# Substitutions in a minibinder against a Planctomycetota ATPase domain protein

The target is a histidine kinase/HSP90-like ATPase domain-containing protein from Planctomycetota, possibly represented here by a single domain.

Target sequence: MRREEDGSHLRLEFIAAHAVGRRARTELREFGSQRGMTDRALETLEFVAGELIDNAIDHGGGGGAREVSDAQEGAQVDTHLHVAPDHWVLTVADSGGELDRELQDRMGESDGSAFDPLGERGRGLFLLTTMVDAINVCAREGGRGVMFRVEKVHGAQD

Starting minibinder sequence: QISFSPRYDPEEGVLFLTLRGAPPERSPETIREFVEEIVEAFPDGRVPESQIRAYAYFLRLLFGLSPEEERDVVELFERLQ

The two are predicted to dock like this:
């Protein structure tokens, strides 16, 4: 996992495997704690990061790989956390593309459980819309994946 | 309910889809409305082929769609152009 820290910014780039994604989620939470986020704000950050990272691994060309040895070659997740004094911003970008998405769709057709990113229909992203102040989404250049950006006010009202 | 605000970026040629508020109830009508708003947000009313799957994937995550329903959304994008 590649880690770059600059002031109130943390960037993690890692192989799309759930074992690494769990470590990345822990790193993001720890960084938020070091920047003075409250326990309630950290719970929200950790949940949101987990859902977005899991989606990136399951659907962004990672094929739901559990371990690094199972990871699709070239499949990566890029995360960026900014902890400002009164809000935080999390960006999660996958490296999926037309090829990776097509492969993932075929695998999902043959194994529906491997292609169910939310565990139960609608819970993950449904909950995010109630937990953050804004969700922004765009297609990445060339259609090779999706970038999610979430924002949440934090501070005294947590 | 959810506030859904697609905005076209002419420099990048993509949409920025902003969501705020409570999650929508999953219904075919709401899904169709989101698709129509995405299509209409492009200046020529046409979603670039390379981007359709990304927006269908986003809608799958938002509404908790099955892979089959996601493919139906892709087809809906194609029909509306």
């Amino acid at each position: 996992m590649r880690r770059e820290e600059d002031g109130s910014h943390l960037r993690l780039e890692f192989i799309a495997a759930h074992a690494v994604g769990r470590r990345a989620r822990t790193e993001l939470r720890e960084f938020g704690s070091q920047r003075g986020m409250t326990d309630r704000a950290l719970e929200t950050l950790e949940f949101v990061a987990g859902e977005l990272i899991d989606n990136a691994i399951d659907h962004g060309g990672g094929g739901g790989a559990r371990e690094v040895s199972d990871a699709q070659e070239g499949a990566q997740v890029d995360t960026h956390l900014h902890v400002a004094p009164d809000h935080w911003v999390l960006t999660v970008a996958d490296s999926g593309g037309e090829l990776d998405r097509e492969l993932q769709d075929r695998m999902g057709e043959s194994d529906g459980s491997a292609f169910d990113p939310l565990g139960e229909r609608g819970r993950g992203l449904f909950l995010l819309t109630t937990m953050v102040d804004a969700i922004n989404v765009c297609a990445r250049e060339g259609g090779r994946g999706v970038m999610f950006r979430v924002e949440k006010v934090h501070g005294a009202q947590d | 309910q959810i506030s859904f605000s697609p905005r076209y970026d002419p420099e990048e040629g993509v949409l920025f889809l902003t969501l705020r508020g409570a999650p929508p109830e999953r219904s075919p009508e709401t899904i169709r409305e989101f698709v129509e708003e995405i299509v209409e947000a492009f200046p020529d009313g046409r979603v670039p082929e390379s981007q359709i799957r990304a927006y269908a994937y986003f809608l799958r995550l938002l509404f908790g769609l099955s892979p089959e329903e996601e493919r139906d959304v892709v087809e809906l994008f194609e029909r509306l152009q």

All structures are predicted, and every binding outcome is computed from their interfaces rather than measured.

## 1. R53P and R60K

Together, R53P and R60K are predicted to be neutral, so the starting design remains the parent. Both binder arginines are peripheral: Arg53 grazes target Arg101, and Arg60 grazes target His59. Pro53 has no persistent partner, while Lys60 keeps the positive charge and brushes target Gly122. Little contact is at stake in either case.

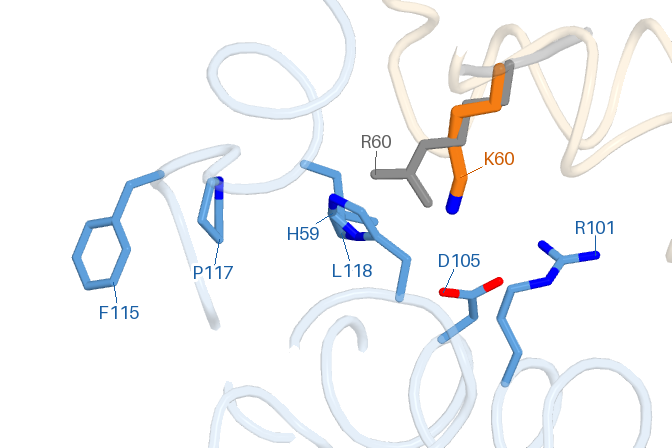
R60K near target His59, Pro117 and Leu118, with the old side chain gray, the new one orange and target residues blue. Each close-up shows one of several predicted models, with close polar atoms joined by dashes; only those that persist from model to model count as bonds in the text.

## 2. Y57F and L62Q

The Y57F/L62Q mutant is predicted to be deleterious. In the parent's second helix, Tyr57 rests against target His59 and Val146, and Leu62 against target Leu125. The mutant cannot be placed reliably, so its contacts are unknown. Removing the tyrosine hydroxyl or putting a polar amide beside a hydrophobic residue could each be responsible.

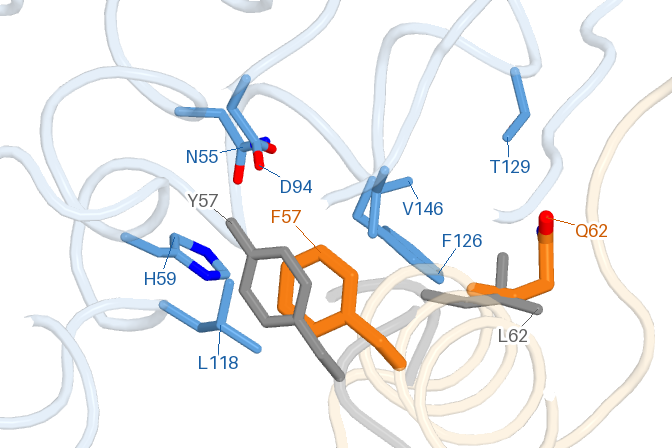
Y57F and L62Q with target Asn55, His59, Phe126 and Val146.

## 3. L19A, Q51F and R53Q

Combining L19A, Q51F and R53Q is predicted to be deleterious. Binder Leu19, in the second strand, normally shares a backbone hydrogen bond with target Ile135. Gln51 lies against target Ala139, and Arg53 is marginal. No dependable binding mode emerges. Alanine can make the same backbone bond but may support the strand less well, and phenylalanine may be too bulky at position 51.

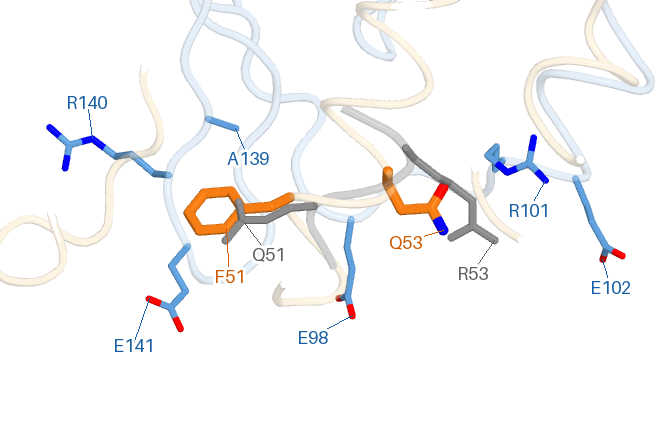
Q51F and R53Q with target Arg101, Ala139 and Glu141.

## 4. L17Y, L19I and L61T

A deleterious effect is predicted for L17Y, L19I and L61T together. In the parent, Leu17 and Leu19 pair through their backbones with target Val137 and Ile135, while Leu61 contacts target Asn55 and Phe148. The mutant's placement is uncertain. Reshaped strand side chains might disturb the pairing, and the smaller, more polar threonine would cover the target's aromatic ring less well.

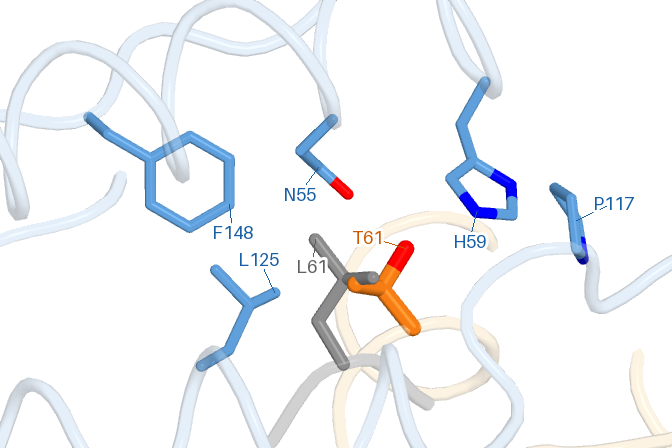
L61T with target Asn55, Leu125 and Phe148.

## 5. S50P and F63Y

S50P with F63Y is predicted to be strongly beneficial, and this mutant becomes the parent. Binder Ser50 only skims target Gly142 and Gly143, whereas Pro50 sits against Gly143. Phe63 has no stable partner, but Tyr63 meets target Phe126. Proline may suit both the start of the helix and the exposed backbone of a glycine loop, although neither substitution is isolated.

The binder also shifts. Its Gln51 gains a hydrogen bond to the backbone of target Ala139, while Leu17 and Leu19 lose their strand bonds.

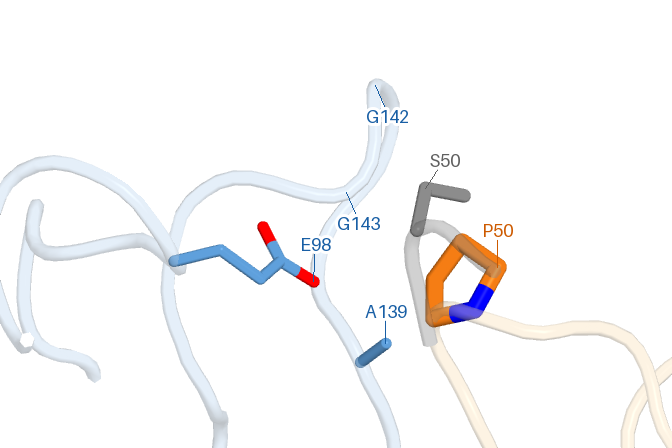
S50P with target Ala139, Gly142 and Gly143.

## 6. R53Q and Y57Q

The pair R53Q and Y57Q is predicted to be deleterious. Position 53 has no lasting contact before or after. Binder Tyr57 spans target His59, Arg101, Val146 and Phe148, whereas Gln57 offers only a hydrogen bond to the His59 backbone. The binder moves and regains its strand bonds, but its Ala54 leaves target Cys138 and Val146. Losing the broad aromatic surface is the likelier cause.

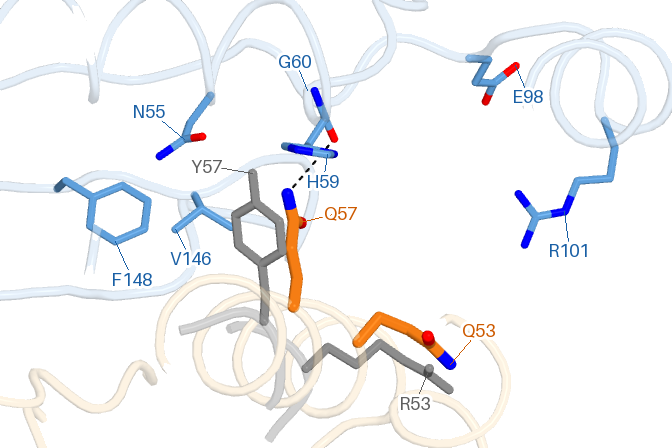
Y57Q and R53Q with target His59, Arg101, Val146 and Phe148.

## 7. F16H, L17V and A22P

The triple mutant F16H/L17V/A22P is predicted to be beneficial and is carried forward. Binder Phe16 simply leans on target Asn136; His16 adds a hydrogen bond to it and reaches Cys138. Val17 replaces a glancing contact with both packing and a backbone bond to target Val137. In the following loop, Pro22 settles against target Thr130, which Ala22 only grazes.

Binder Leu19 also recovers its backbone bond to target Ile135, though Gln51 loses its bond to target Ala139. Valine's preference for strands and proline's rigidity may help secure the pairing, but the credit cannot be divided.

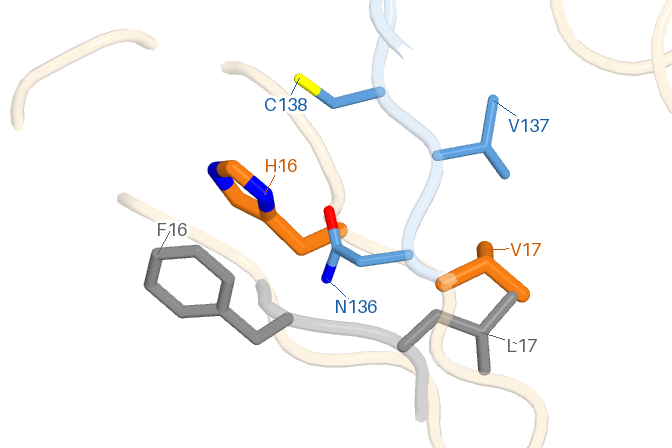
L17V and F16H with target Asn136, Val137 and Cys138.

## 8. E49Q and L62N

For E49Q with L62N, the predicted effect is strongly deleterious. Neither residue at position 49 engages the target. Binder Leu62 nestles against target Leu125 and Phe126, while the polar Asn62 only brushes Phe126 and Thr129. Binder Phe58 also loses target Leu125, and Val17 and Pro22 lose packing. As in mutant 2, an amide appears poorly suited to this hydrophobic patch.

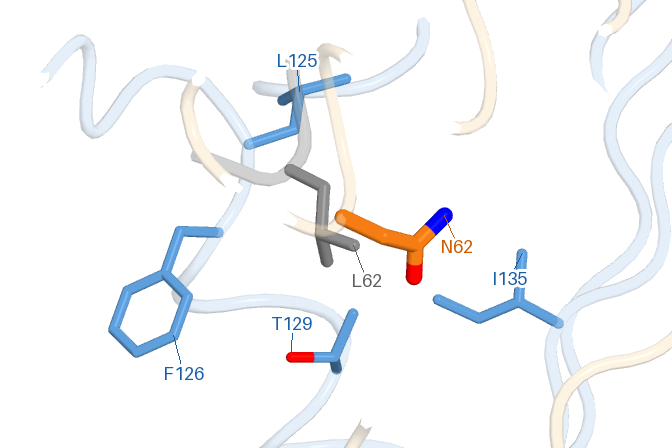
L62N with target Leu125, Phe126 and Thr129.

## 9. Q51V and Y63F

Q51V and Y63F are jointly predicted to be strongly deleterious. Binder Gln51 contacts target Ala139, but Val51 meets Glu141 instead, and Phe63 fails to keep the tyrosine's contact with target Phe126. Binder Gly13 and Val14 gain contacts around target residues 138–141, while His16, Val17 and Pro22 lose packing. The gains at one end of the strand apparently do not offset the losses along it.

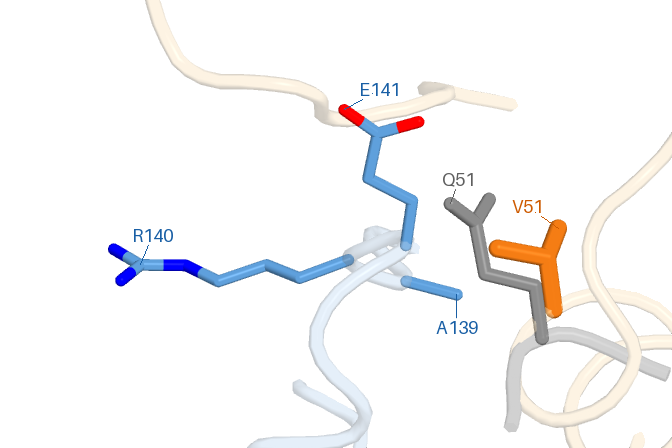
Q51V with target Ala139, Arg140 and Glu141.

## 10. Q51V and Y63M

Pairing Q51V with Y63M is predicted to be strongly deleterious. Val51 only skirts target Ala139 to Glu141, and Met63 scarcely reaches target Phe126, both looser contacts than the parent's. The binder shifts, gaining hydrogen bonds to target Glu141 but again losing packing at His16, Val17 and Pro22. Valine, a poor helix former, may cause this shared pattern, but both mutants also lack Tyr63.

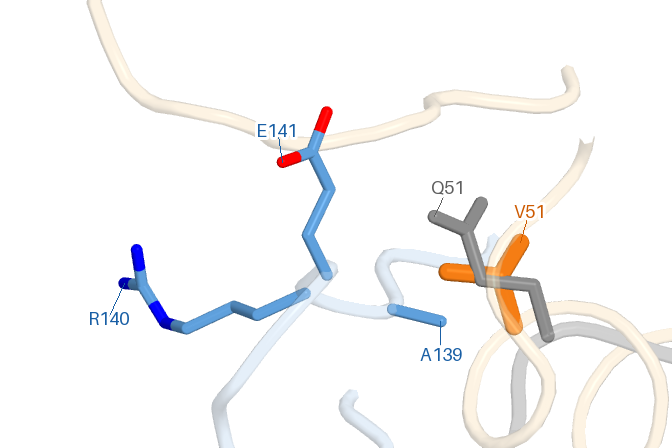
Q51V beside target Ala139, Arg140 and Glu141.

## 11. T18H and Y57M

The T18H/Y57M mutant is predicted to be strongly deleterious. Binder Thr18 hydrogen-bonds to target Asn136, whereas the larger His18 makes only fleeting contact. Met57 preserves packing against target His59 and Val146 but lacks the tyrosine's hydrogen bond to the target Asn55 backbone. Two polar anchors thus disappear together, and either loss could matter.

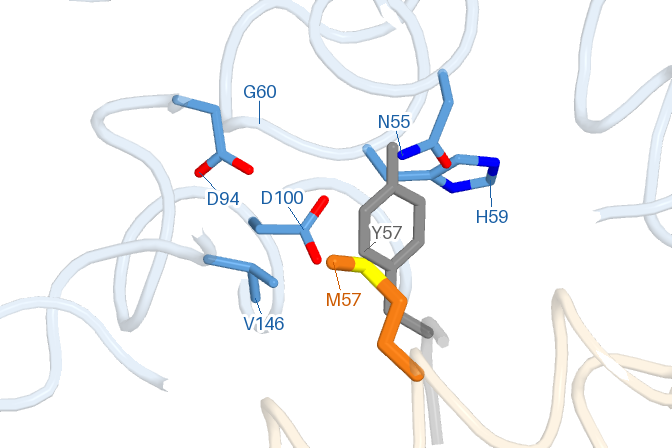
Y57M with target Asn55, His59 and Val146.

## 12. P50D and Y63F

Introducing P50D and Y63F is predicted to be deleterious. Asp50 hovers near target Gly142 and Gly143 without the close fit of proline, and Phe63 disengages from target Phe126. Binder Leu62 loses Phe126 too, despite new contacts between binder Tyr55 and target Ala139. Both positions changed in mutant 5 are altered here, so their contributions remain entangled.

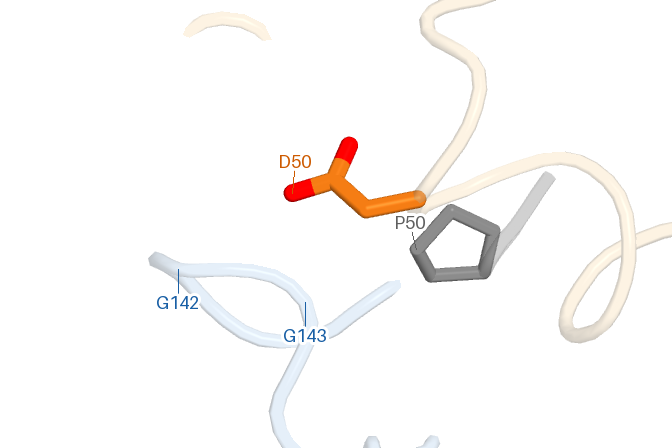
P50D with target Gly142 and Gly143.

## 13. P67R and E68T

P67R with E68T is predicted to be neutral, and the parent is retained. These third-helix positions originally have no consistent target contact. Arg67 now grazes target His59 and Gln104, and Thr68 hydrogen-bonds to the backbone of target Gly112. A peripheral bond may add little because it competes with water.

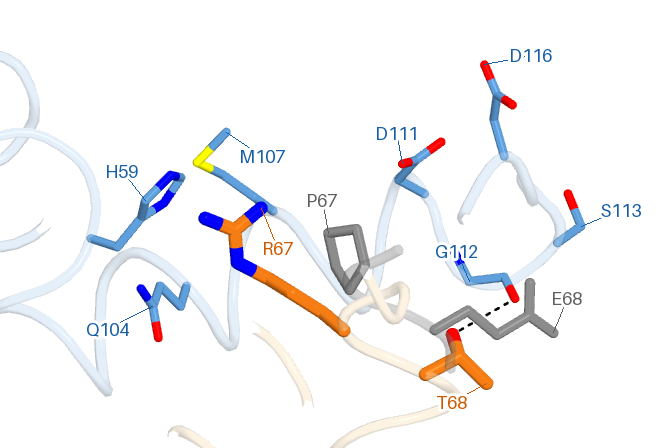
P67R and E68T with target His59, Gln104 and Gly112.

## 14. E49A and R53D

The prediction for E49A with R53D is neutral, leaving the parent unchanged. Position 49 stays clear of the target. Binder Arg53 lightly touches target Asp100 and Arg101, and Asp53 lightly touches Arg101 alone. Tolerance of this charge reversal suggests that position 53 contributes little.

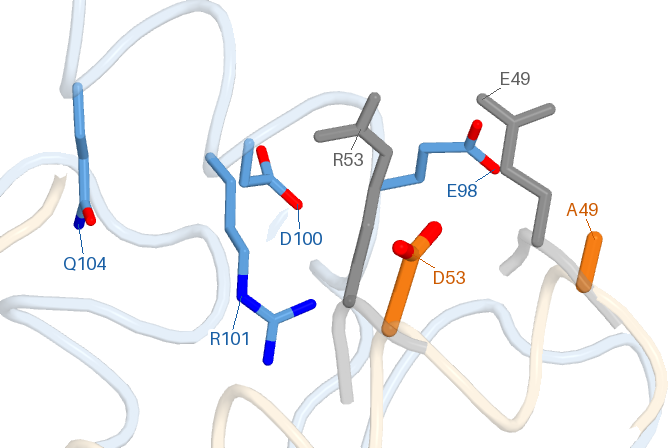
R53D and E49A with target Asp100 and Arg101.

## 15. H16Y and Y63F

H16Y combined with Y63F is predicted to be strongly deleterious. Tyr16 keeps the histidine's contact with target Cys138 but loses both packing and hydrogen bonding to Asn136. Phe63 retains target Phe126 this time, while the binder's loop prolines rearrange and Pro22 leaves target Thr130. The lost Asn136 bond is a plausible cause, although the missing hydroxyl at position 63 may contribute.

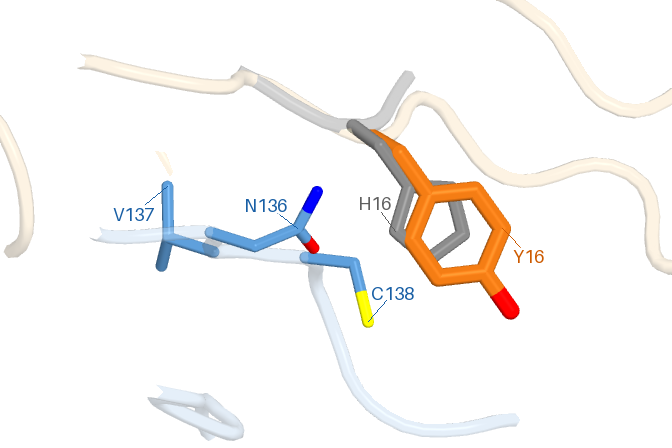
H16Y with target Asn136, Val137 and Cys138.

## 16. H16V and G64S

A strongly deleterious outcome is predicted for H16V with G64S. Val16 still touches target Asn136, but cannot hydrogen-bond through its side chain and no longer reaches Cys138. Loop position 64 stays marginal near target Gly122. The result fits a preference for histidine at position 16, though serine could also strain a turn that favors glycine.

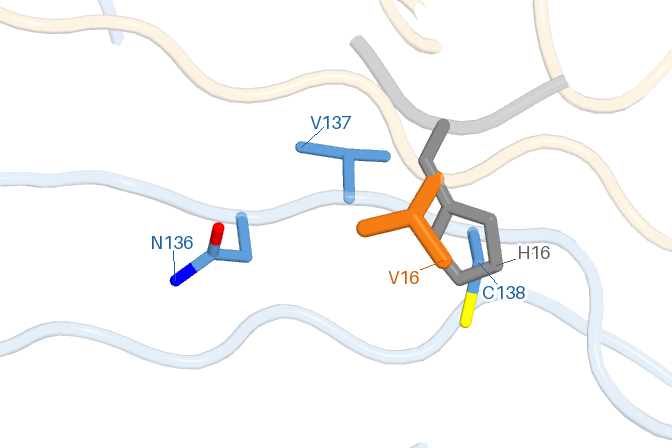
H16V with target Asn136, Val137 and Cys138.

## 17. L15G and L59F

Together, L15G and L59F are predicted to be beneficial, making this mutant the parent. Gly15, like Leu15, only brushes target Val137 and Cys138, and position 59 has no regular target contact with either side chain. Direct contacts therefore do not explain the gain. Binder Ala54 picks up target Val146 and binder Phe58 picks up target Phe148, suggesting that internal repacking seats the helix better.

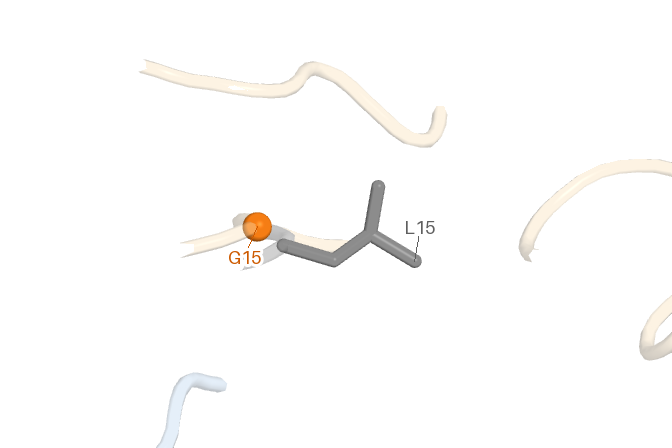
L15G, with no target residue close enough to be drawn.

## 18. F58V and E68T

The F58V/E68T mutant is predicted to be deleterious. Binder Phe58 bridges target Leu125, Val137 and Phe148, but the smaller Val58 reaches only Val137. Binder Ala54 also loses target Val146, although Leu61 gains a backbone bond to target Leu125. Position 68 makes no steady contact here, and E68T is tolerated in mutant 13, so the lost aromatic bulk is the probable cause.

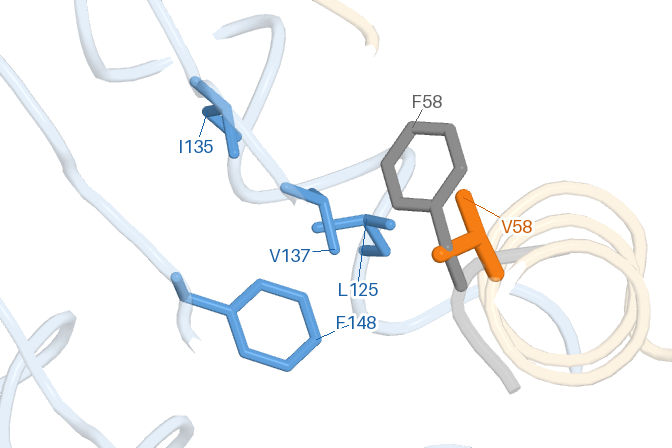
F58V with target Leu125, Val137 and Phe148.

## 19. P23F, E25K and R71E

The combination of P23F, E25K and R71E is predicted to be strongly deleterious. Binder Pro23 contacts target Phe126 and Thr129, whereas Phe23 keeps only Thr129. Lys25 abolishes the salt bridge from binder Glu25 to target Arg123 and carries the same charge as that arginine. Position 71 stays out of contact, which points to the two loop substitutions without separating them.

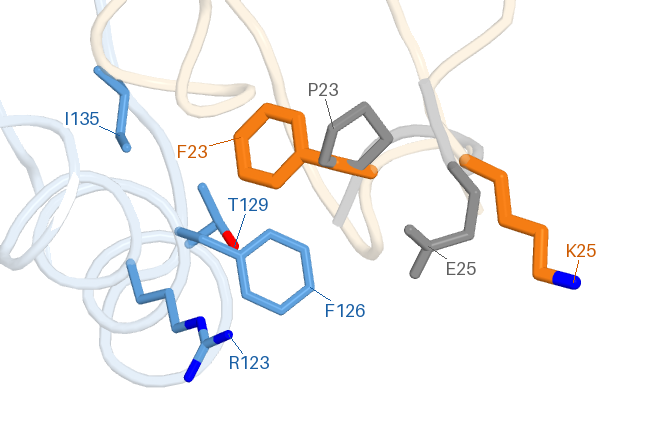
P23F and E25K with target Arg123, Phe126 and Thr129.

## Best design and target preferences

Mutant 17 is the best overall, carrying L15G, F16H, L17V, A22P, S50P, L59F and F63Y. It is predicted to bind far better than the starting design, and its interface is modelled with confidence.

Final sequence: QISFSPRYDPEEGVGHVTLRGPPPERSPETIREFVEEIVEAFPDGRVPEPQIRAYAYFFRLLYGLSPEEERDVVELFERLQ

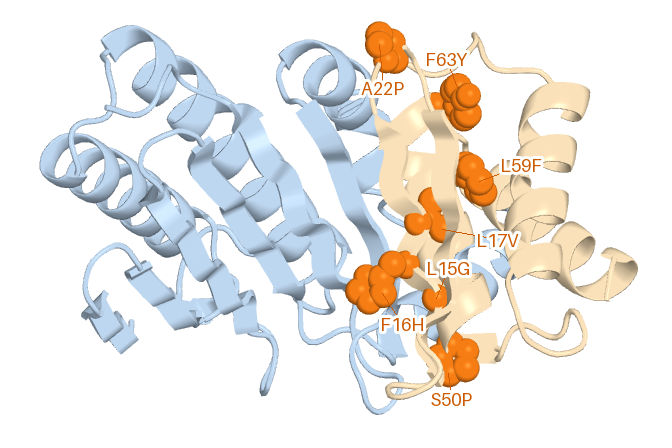
The final complex, with the target pale blue, the binder pale orange and side chains that differ from the start as orange spheres.

The predictions favor a binder strand paired with the target's strand, with Val17 and Leu19 making backbone bonds to target Val137 and Ile135. Compact polar side chains, His16 and Thr18, suit target Asn136. In the adjoining binder loop, Pro22 and Pro23 cover target Phe126, Thr129 and Thr130, and the acidic Glu25 complements target Arg123.

On the binder's second helix, the predictions favor large hydrophobic side chains, Phe58, Leu61 and Leu62, over target Leu125, Phe126, Val137 and Phe148. Tyr57 supplies both a ring for target His59 and Val146 and a hydrogen bond to Asn55. Pro50, Gln51 and the small Ala54 fit near target Ala139 and Gly143. Tyr63 is worth retaining, although its effect is never isolated, while binder positions 49, 53, 60, 67 and 68 appear tolerant.

The predictions argue against polar amides at binder position 62, a small side chain at 58, a positive charge at 25, and loss of the hydrogen bonds at 16, 18 and 57. Because every mutant combines substitutions, these preferences remain inferences.